# Tuning a minibinder against a cyclophilin-like protein

The target was a bacterial cyclophilin TM1367-like domain-containing protein.

Target sequence: MPVRIRITAGKVIAEAELNESPTAKAILNALPIEGKANRWGDEIFFEIPVKLEEASDARQEMVVGELAYWPAGAAFCIFFGRTPVSRNEKPRAYSNVNPVGTLAGDAKVLRTVRDGEAVRIERV

Starting binder sequence: QEEYDFTLEELLEMYEEFKEFFERQMERWLKGGVSSKRIKMLEKDFEENNKEFMKMLEEFKKQEQ

Computed backbone of the complex, before any changes:
Amino acid sequence: MPVRIRITAGKVIAEAELNESPTAKAILNALPIEGKANRWGDEIFFEIPVKLEEASDARQEMVVGELAYWPAGAAFCIFFGRTPVSRNEKPRAYSNVNPVGTLAGDAKVLRTVRDGEAVRIERV
Amino acid sequence: QEEYDFTLEELLEMYEEFKEFFERQMERWLKGGVSSKRIKMLEKDFEENNKEFMKMLEEFKKQEQ
């Protein structure tokens, strides 16, 4: 059963659904989580208190609106457009990430989030 | 040949942002005492991404001709 979460990043409030992957479940069990956004192209990410290895379905190429966990940096990632390593209009992570969910609604609202803004993830 | 939805100028800006990301993470991780294995992984990923940038730059040069 998908779990609905709320992401607050600066003035932006967005809802999303976590999938049922082991990575997503670990994140759910750690909620609420707070941090400061690192902006990298049309991605924001921040370190979270979850330490997990690369999943068998980890990948670099993402879909606009996708949420992921980056094992190398122990970070929660939100993709809303091209990143500096994209090869086309699709988001692309620096290295493999574990997919954990998707945003509900228009992902482009996140384009106003700046580097260093407060981010909070919580269960709805 | 591949068609990209960004310009050469945008590609060069993306390349600079990519390099800045690597430098920032490397600095943070070195100060944090991250293992040499993790450092080498970040470097390996840098080299792989850098190769892709060089391929894209070459493709843009062909399009300009």
């Amino acid at each position: 059963m998908p779990v609905r979460i709320r992401i607050t990043a600066g003035k932006v409030i967005a809802e999303a659904e976590l999938n049922e992957s082991p990575t997503a479940k670990a994140i759910l069990n750690a909620l609420p989580i707070e941090g400061k956004a690192n902006r990298w192209g049309d991605e924001i990410f921040f370190e979270i208190p979850v330490k997990l290895e690369e999943a068998s379905d980890a990948r670099q190429e993402m879909v606009v609106g996708e949420l992921a966990y980056w094992p190398a940096g122990a970070a929660f990632c939100i993709f809303f457009g091209r990143t500096p390593v994209s090869r086309n209009e699709k988001p692309r992570a620096y290295s493999n990430v574990n997919p954990v969910g998707t945003l509900a609604g228009d992902a482009k609202v996140l384009r106003t989030v700046r580097d260093g803004e407060a981010v909070r993830i919580e269960r709805v | 040949q591949e068609e990209y939805d960004f310009t050469l100028e945008e590609l060069l800006e993306m390349y600079e942002e990519f390099k800045e990301f690597f430098e920032r993470q490397m600095e943070r991780w070195l100060k944090g005492g991250v293992s040499s294995k993790r450092i080498k992984m970040l470097e390996k990923d840098f080299e792989e991404n850098n190769k892709e940038f060089m391929k894209m730059l070459e493709e843009f040069k062909k399009q300009e001709q």

Every complex described here was modeled, and every binding outcome was predicted from those models rather than measured.

## 1. Glu17→Trp and Trp29→Leu

The first design combined Glu17→Trp and Trp29→Leu in the binder's first helix, and it ranked lower than the starting sequence, which remained the baseline. Glu17 had made a backbone hydrogen bond with target Trp40 and rested against target Pro84, while Trp29 had touched target Ala72. The altered binder could not be placed reliably on the target, so neither change could be singled out.

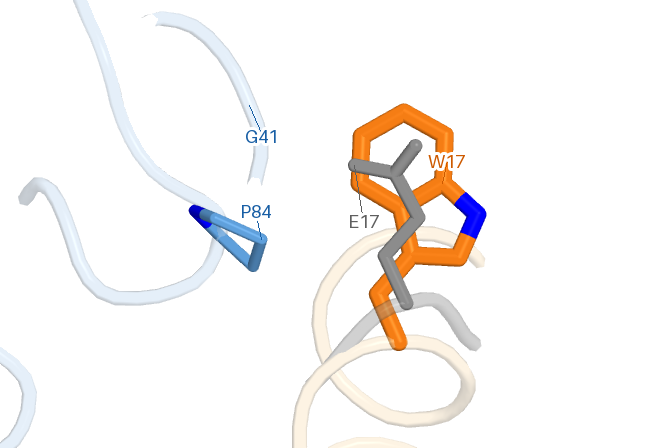
Binder Glu17→Trp beside target Gly41 and Pro84, with the old side chain gray, the new one orange and target residues blue. Throughout, dashed lines are the polar contacts of just the one model drawn; the text counts only contacts that most of the models share.

## 2. Phe18→Tyr and Phe22→Val

Phe18→Tyr with Phe22→Val, also in the first helix, was predicted to be damaging. In the baseline, Phe18 lay against target Val85 and Tyr94, and Phe22 grazed the same tyrosine. The new design had no trustworthy binding pose. A hydroxyl in a nonpolar contact or the loss of bulk at position 22 may have been responsible, and both changes were dropped.

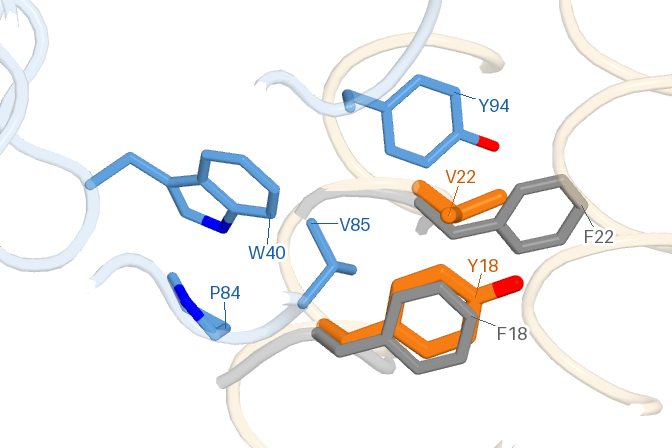
Binder Phe18→Tyr and Phe22→Val with target Trp40, Pro84, Val85 and Tyr94.

## 3. Trp29→Phe and Lys61→Glu

Trp29→Phe in the first helix and Lys61→Glu in the second produced a large predicted gain, and both entered the baseline. Where tryptophan had touched target Ala72, phenylalanine reached both Ala72 and Gly73. Binder position 61 had no lasting target contact before or after.

Elsewhere, binder Gln25, Met41 and Leu42 gained packing against target Phe45, Ala72 and Trp70, respectively. Binder Phe6 and Glu10 lost their contacts with target Arg82, and binder Asn49 stopped packing against target Val85. The smaller ring may have let the helices settle better around the target's small alanine and glycine, although neither change was tested alone.

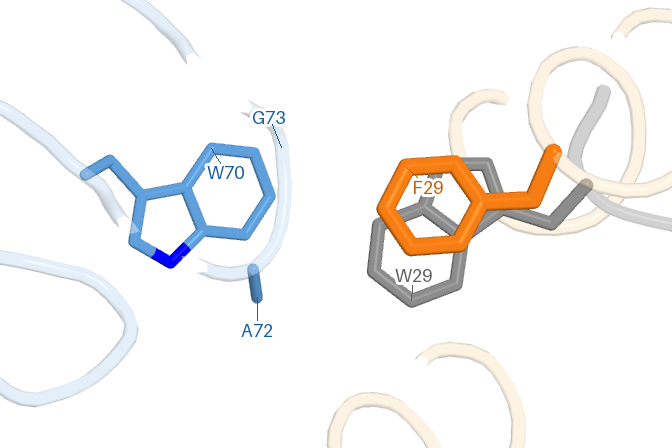
Binder Trp29→Phe with target Trp70, Ala72 and Gly73.

## 4. Asp5→Met

Asp5→Met, in the binder's opening loop, left computed binding about level and was not kept. Aspartate had formed a salt bridge with target Arg82 while sitting near the like charge of target Glu89; methionine only brushed target Asn88. Binder Phe6 and Glu10 regained their contacts with that arginine, but binder Met41 lost its packing on target Ala72, and binder Glu52 its salt bridge to target Arg87. These exchanges plausibly canceled out.

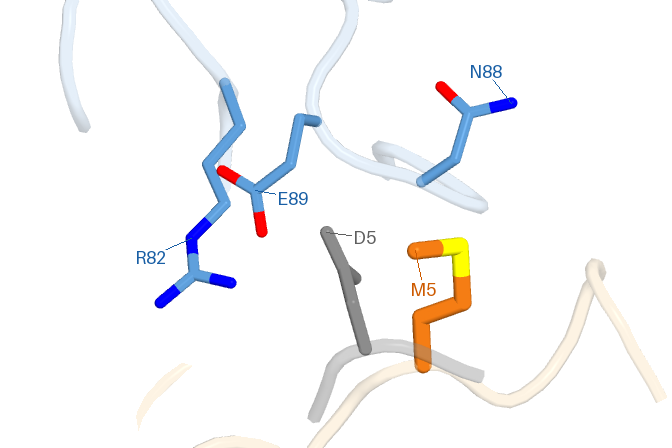
Binder Asp5→Met with target Arg82, Asn88 and Glu89.

## 5. Asp5→His and Arg28→Val

The design carrying Asp5→His and the first-helix change Arg28→Val ranked alongside the baseline without replacing it. Neither new residue held on to the target, so Asp5's mixed charge interactions disappeared, as did Arg28's hydrogen bond to target Asn38. Binder Glu17 recovered its backbone hydrogen bond with target Trp40, and binder Asn49 its packing against target Val85, perhaps in compensation.

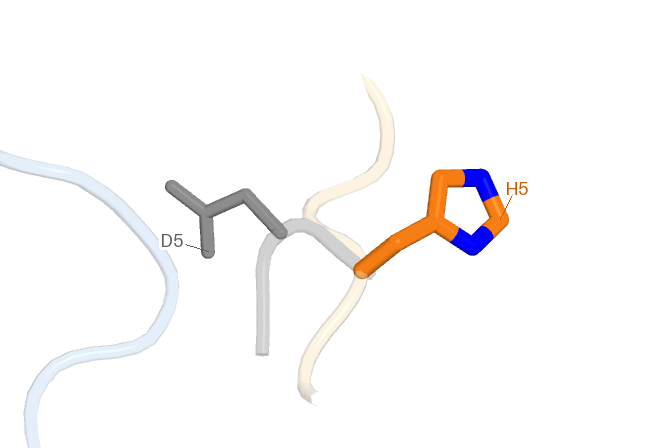
Binder Asp5→His, with the old binder overlaid on the new pose and no target residue near enough to draw.

## 6. Phe18→Leu

Phe18→Leu was predicted to be tolerated, with no advantage, and the baseline kept phenylalanine. Leucine preserved the contact with target Tyr94 but not with Val85, which also lost its contact with binder Phe53. A smaller hydrophobic side chain apparently sufficed in this setting.

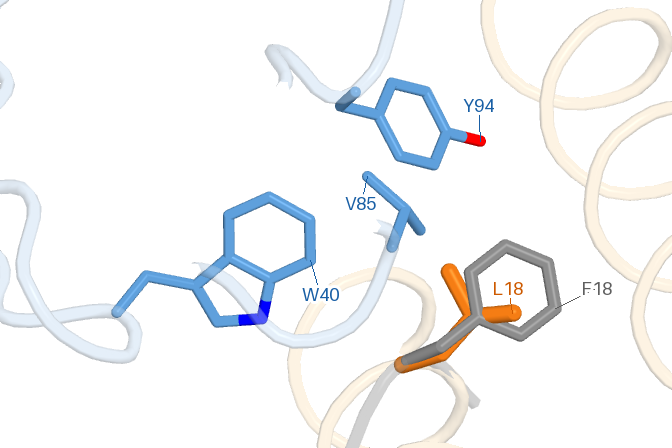
Binder Phe18→Leu with target Trp40, Val85 and Tyr94.

## 7. Asp45→Gly

With Asp45→Gly, in the binder's second helix, computed binding went up sharply, and this design became the baseline. Aspartate had pressed against target Tyr94 and Ser95 and hydrogen-bonded to the serine. Glycine merely skimmed the tyrosine.

This single change earned the credit, yet its contacts alone did not explain the gain. One possibility was that the carboxylate cost more to strip of water than its hydrogen bond repaid. Another was that the side chain crowded the target. Glycine usually weakens helices, so the benefit of removing aspartate presumably outweighed any such cost.

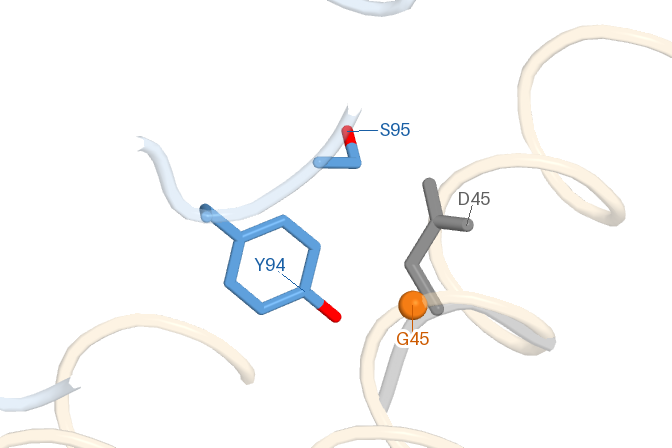
Binder Asp45→Gly with target Tyr94 and Ser95.

## 8. Arg24→Lys and Arg28→Tyr

Together, Arg24→Lys and Arg28→Tyr matched the new baseline in silico and were set aside. Arg24, in the first helix, had formed a salt bridge with target Asp115, which lysine did not maintain here. At binder position 28, a glancing contact with target Phe45 gave way to a hydrogen bond with target Glu47. Either the effects balanced or neither mattered much.

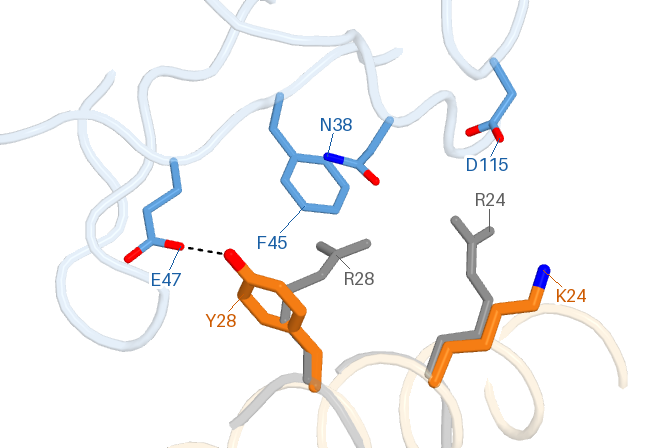
Binder Arg24→Lys and Arg28→Tyr with target Asn38, Phe45, Glu47 and Asp115.

## 9. Val34→Lys

Val34→Lys, in the loop between the binder's helices, brought neither a predicted gain nor a loss. Valine had made no persistent contact, whereas lysine formed a salt bridge with target Glu47, and binder Arg38 gained another with target Glu53. Water competes strongly for exposed charges, which may explain why these pairs added so little. The baseline retained valine.

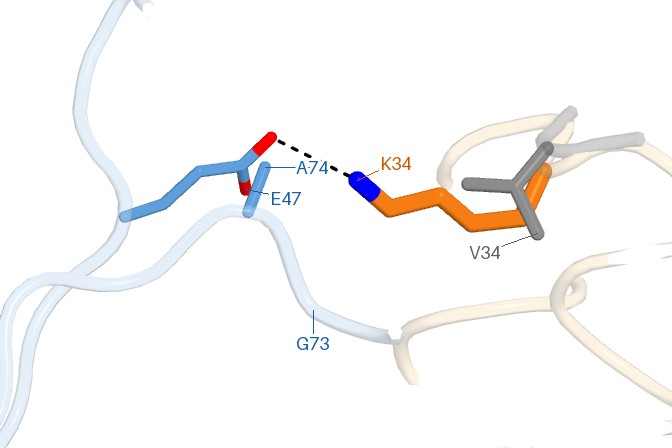
Binder Val34→Lys with target Glu47, Gly73 and Ala74.

## 10. Arg24→Lys

On its own, Arg24→Lys ranked about even with the baseline and was not adopted. This time lysine preserved the salt bridge to target Asp115, as its positive charge allowed. Since design 8 had fared similarly without the bridge, that interaction looked dispensable.

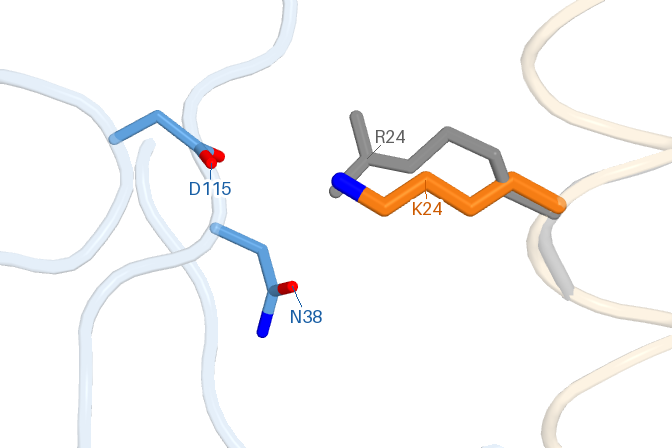
Binder Arg24→Lys with target Asn38 and Asp115.

## 11. Lys31→Glu

The charge reversal Lys31→Glu, late in the first helix, was predicted to be neutral, so the baseline stood. Neither side chain engaged the target consistently, which fitted the outcome. Binder Arg38 picked up packing against target Gly73 without evident benefit.

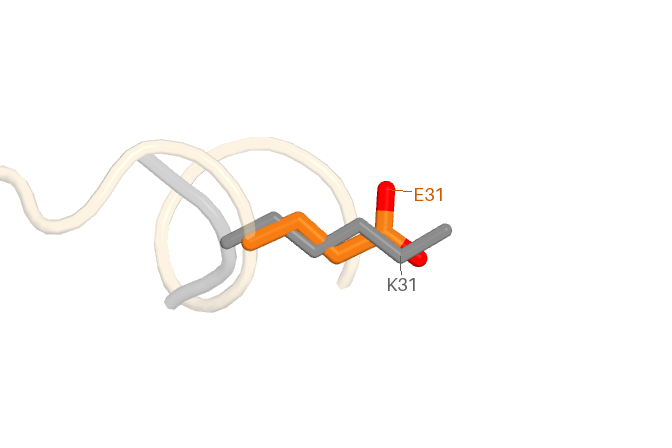
Binder Lys31→Glu, with no target residue close enough to show.

## 12. Phe18→Leu and Lys31→Glu

Combining Phe18→Leu with Lys31→Glu made no real difference to computed binding, and neither was carried forward. Leucine again kept the contact with target Tyr94, while target Val85 lost its packing with binder positions 18 and 53. Binder position 31 remained unengaged. Two individually neutral changes thus stayed neutral together.

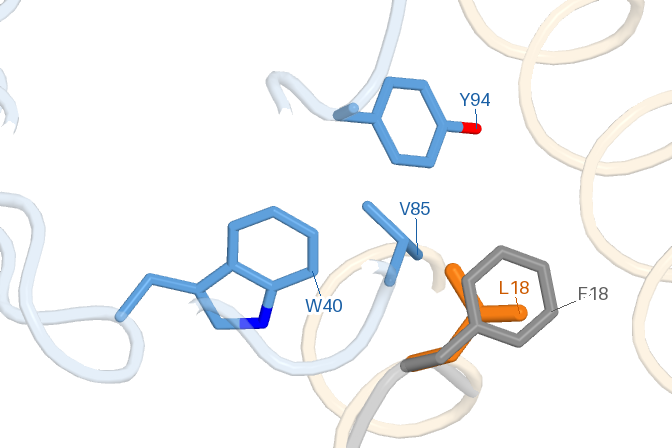
Binder Phe18→Leu beside target Trp40, Val85 and Tyr94.

## 13. Arg28→Tyr

Arg28→Tyr alone performed like the baseline in silico and was not retained. Arginine had only grazed target Phe45, whereas tyrosine both leaned on and hydrogen-bonded to target Glu47. The new bond may simply have replaced similar bonds to water.

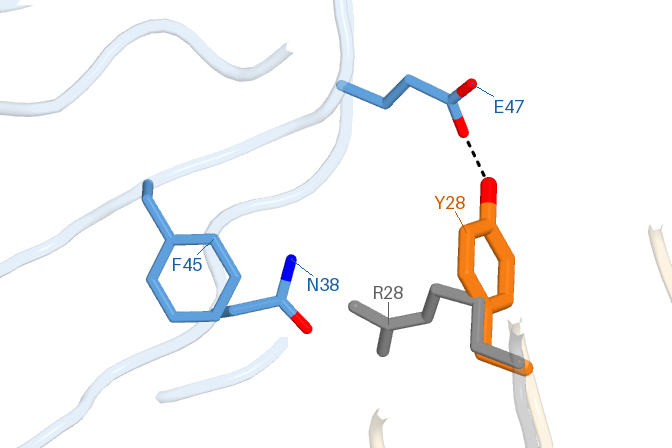
Binder Arg28→Tyr with target Asn38, Phe45 and Glu47.

## 14. Glu52→Asp

Shortening a second-helix acid through Glu52→Asp was predicted to be tolerated, leaving the baseline as it was. Glutamate had packed against target Arg87 and formed a salt bridge with it. Aspartate kept only the bridge, suggesting that the extra packing contributed little.

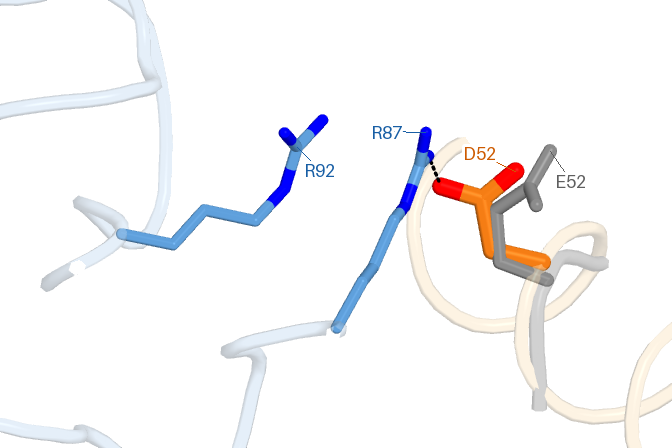
Binder Glu52→Asp with target Arg87 and Arg92.

## 15. Phe18→Leu and Val34→Lys

Computed binding held steady when Phe18→Leu was paired with Val34→Lys, and the baseline was unchanged. Here leucine reached both target Val85 and Tyr94, as phenylalanine had, although binder Phe53 lost touch with the valine. Binder Lys34 and Arg38 again gained salt bridges to target Glu47 and Glu53, respectively, and again these seemed to count for little.

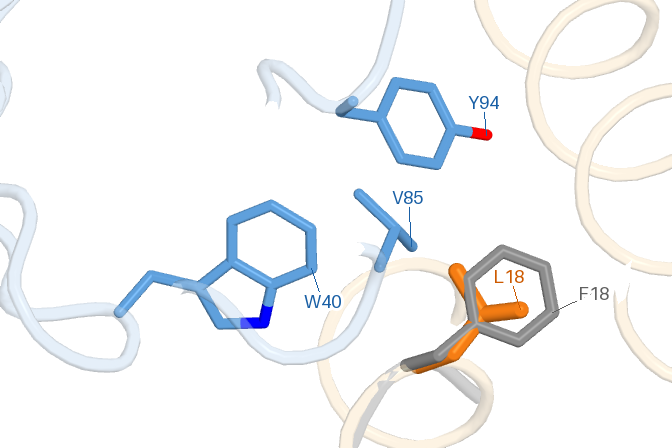
Binder Phe18→Leu near target Trp40, Val85 and Tyr94.

## 16. Thr7→Ser and Glu16→Lys

Thr7→Ser in the opening loop and Glu16→Lys in the first helix gave a design that ranked level with the baseline. Neither position had a stable target contact before or after, consistent with the lack of effect. Both changes were left behind.

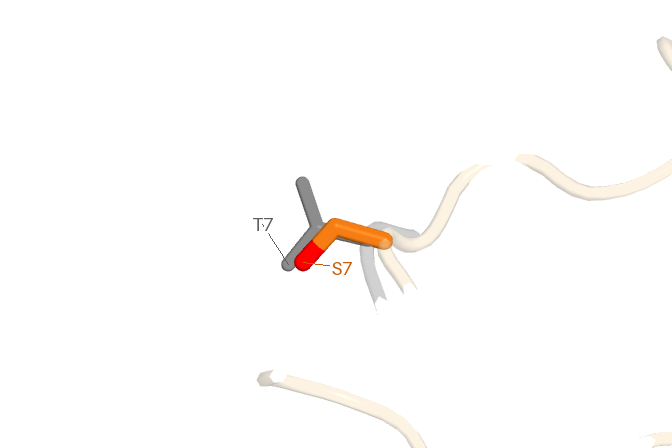
Binder Thr7→Ser, with no target residue within drawing distance.

## 17. Gln1→Val and Phe18→Leu

Gln1→Val, at the binder's amino terminus, together with Phe18→Leu underperformed in silico and was discarded. Position 1 made no sustained contact with either side chain, and leucine kept target Tyr94 while losing Val85. That same pattern had been tolerated in designs 6 and 12, so the contacts did not explain this loss. Gln1→Val may have contributed, but it was never tested alone.

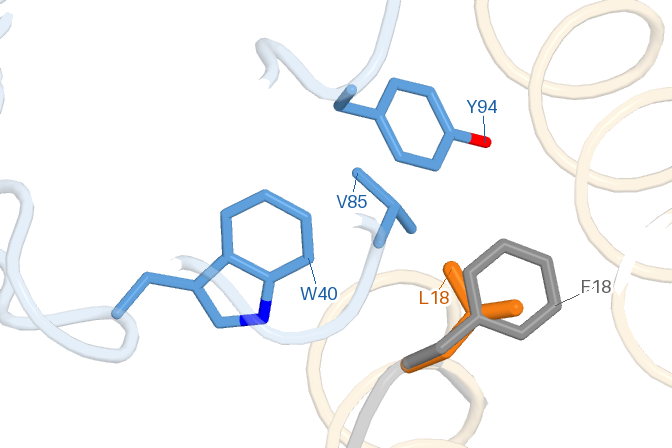
Binder Phe18→Leu alongside target Trp40, Val85 and Tyr94.

## 18. Met14→Arg

Met14→Arg, in the first helix, had little predicted effect, and methionine stayed in the baseline. Both residues lay against target Pro84, with arginine's long hydrocarbon stem probably standing in for methionine. The new positive charge sat near target Arg82, but any repulsion was not enough to lower the ranking.

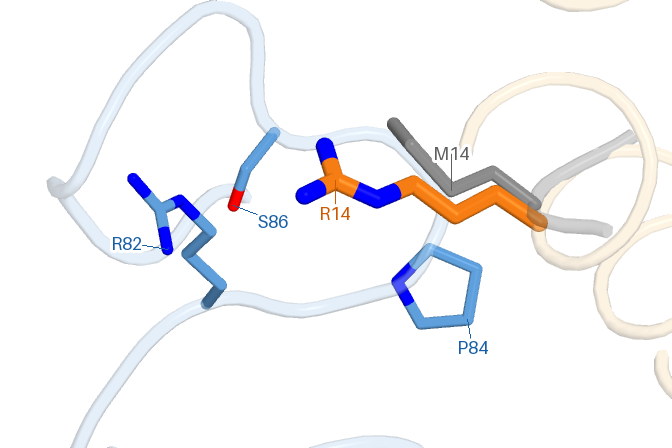
Binder Met14→Arg with target Arg82, Pro84 and Ser86.

## 19. Arg24→His

Arg24→His ranked about the same as the baseline and was not taken up. The salt bridge to target Asp115 vanished, and histidine found no regular partner. This isolated change strengthened the inference that the bridge was optional.

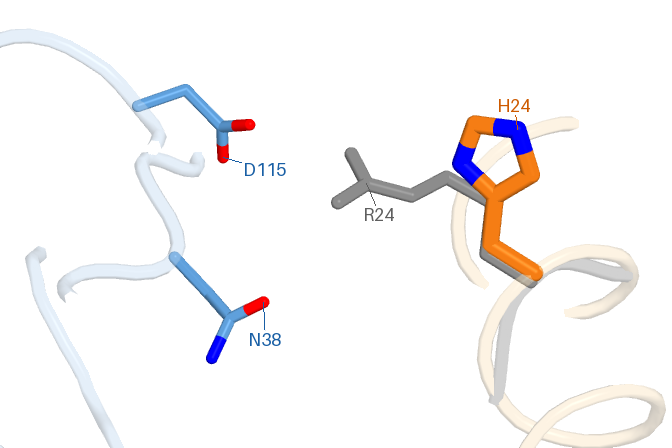
Binder Arg24→His with target Asn38 and Asp115.

## What the predictions favored

The best overall was design 7, carrying Trp29→Phe, Asp45→Gly and Lys61→Glu. It ranked far higher than the start, and its interface was modeled with confidence.

Final binder sequence: QEEYDFTLEELLEMYEEFKEFFERQMERFLKGGVSSKRIKMLEKGFEENNKEFMKMLEEFEKQEQ

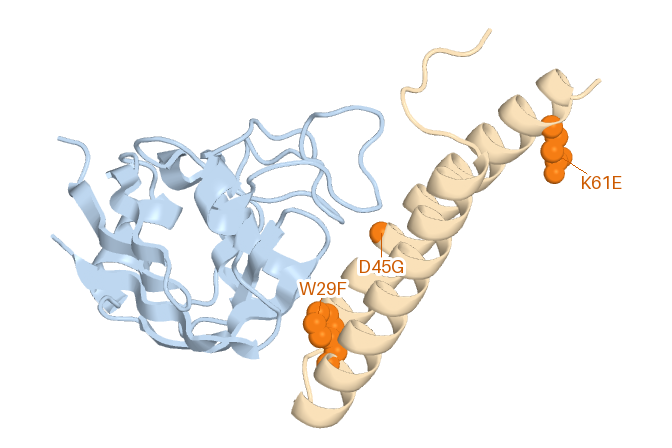
The whole final complex, with the target pale blue, the binder pale orange and side chains that differ from the start as orange spheres.

The predictions favored a largely hydrophobic binder face around target Tyr94. Binder Phe21 met target Trp40, Phe45, Trp70 and Tyr94, while binder Leu42 packed against the last two. Binder Leu42, Phe46 and Asn49 also made backbone-mediated hydrogen bonds with that tyrosine. Nearby, binder Phe18 and Phe53 covered target Val85, and binder Met14 and Glu17 covered target Pro84. Many of these positions were never varied, so their importance was inferred from the modeled structure.

The clearest preference was for glycine over aspartate at binder position 45. Phenylalanine at 29, facing target Ala72 and Gly73, was favored in combination with binder Glu61. Position 18 was safest as phenylalanine, with leucine usually tolerated. Position 14 accepted either long side chain tried, and position 52 either acid opposite target Arg87.

Adding or removing polar contacts at binder positions 5, 24, 28 and 34 offered no predicted advantage. The combinations to avoid, according to the predictions, were Glu17→Trp with Trp29→Leu, Phe18→Tyr with Phe22→Val, and Gln1→Val with Phe18→Leu. Overall, the models favored preserving the nonpolar face and leaving room beside target Tyr94 and Ser95 over collecting extra salt bridges.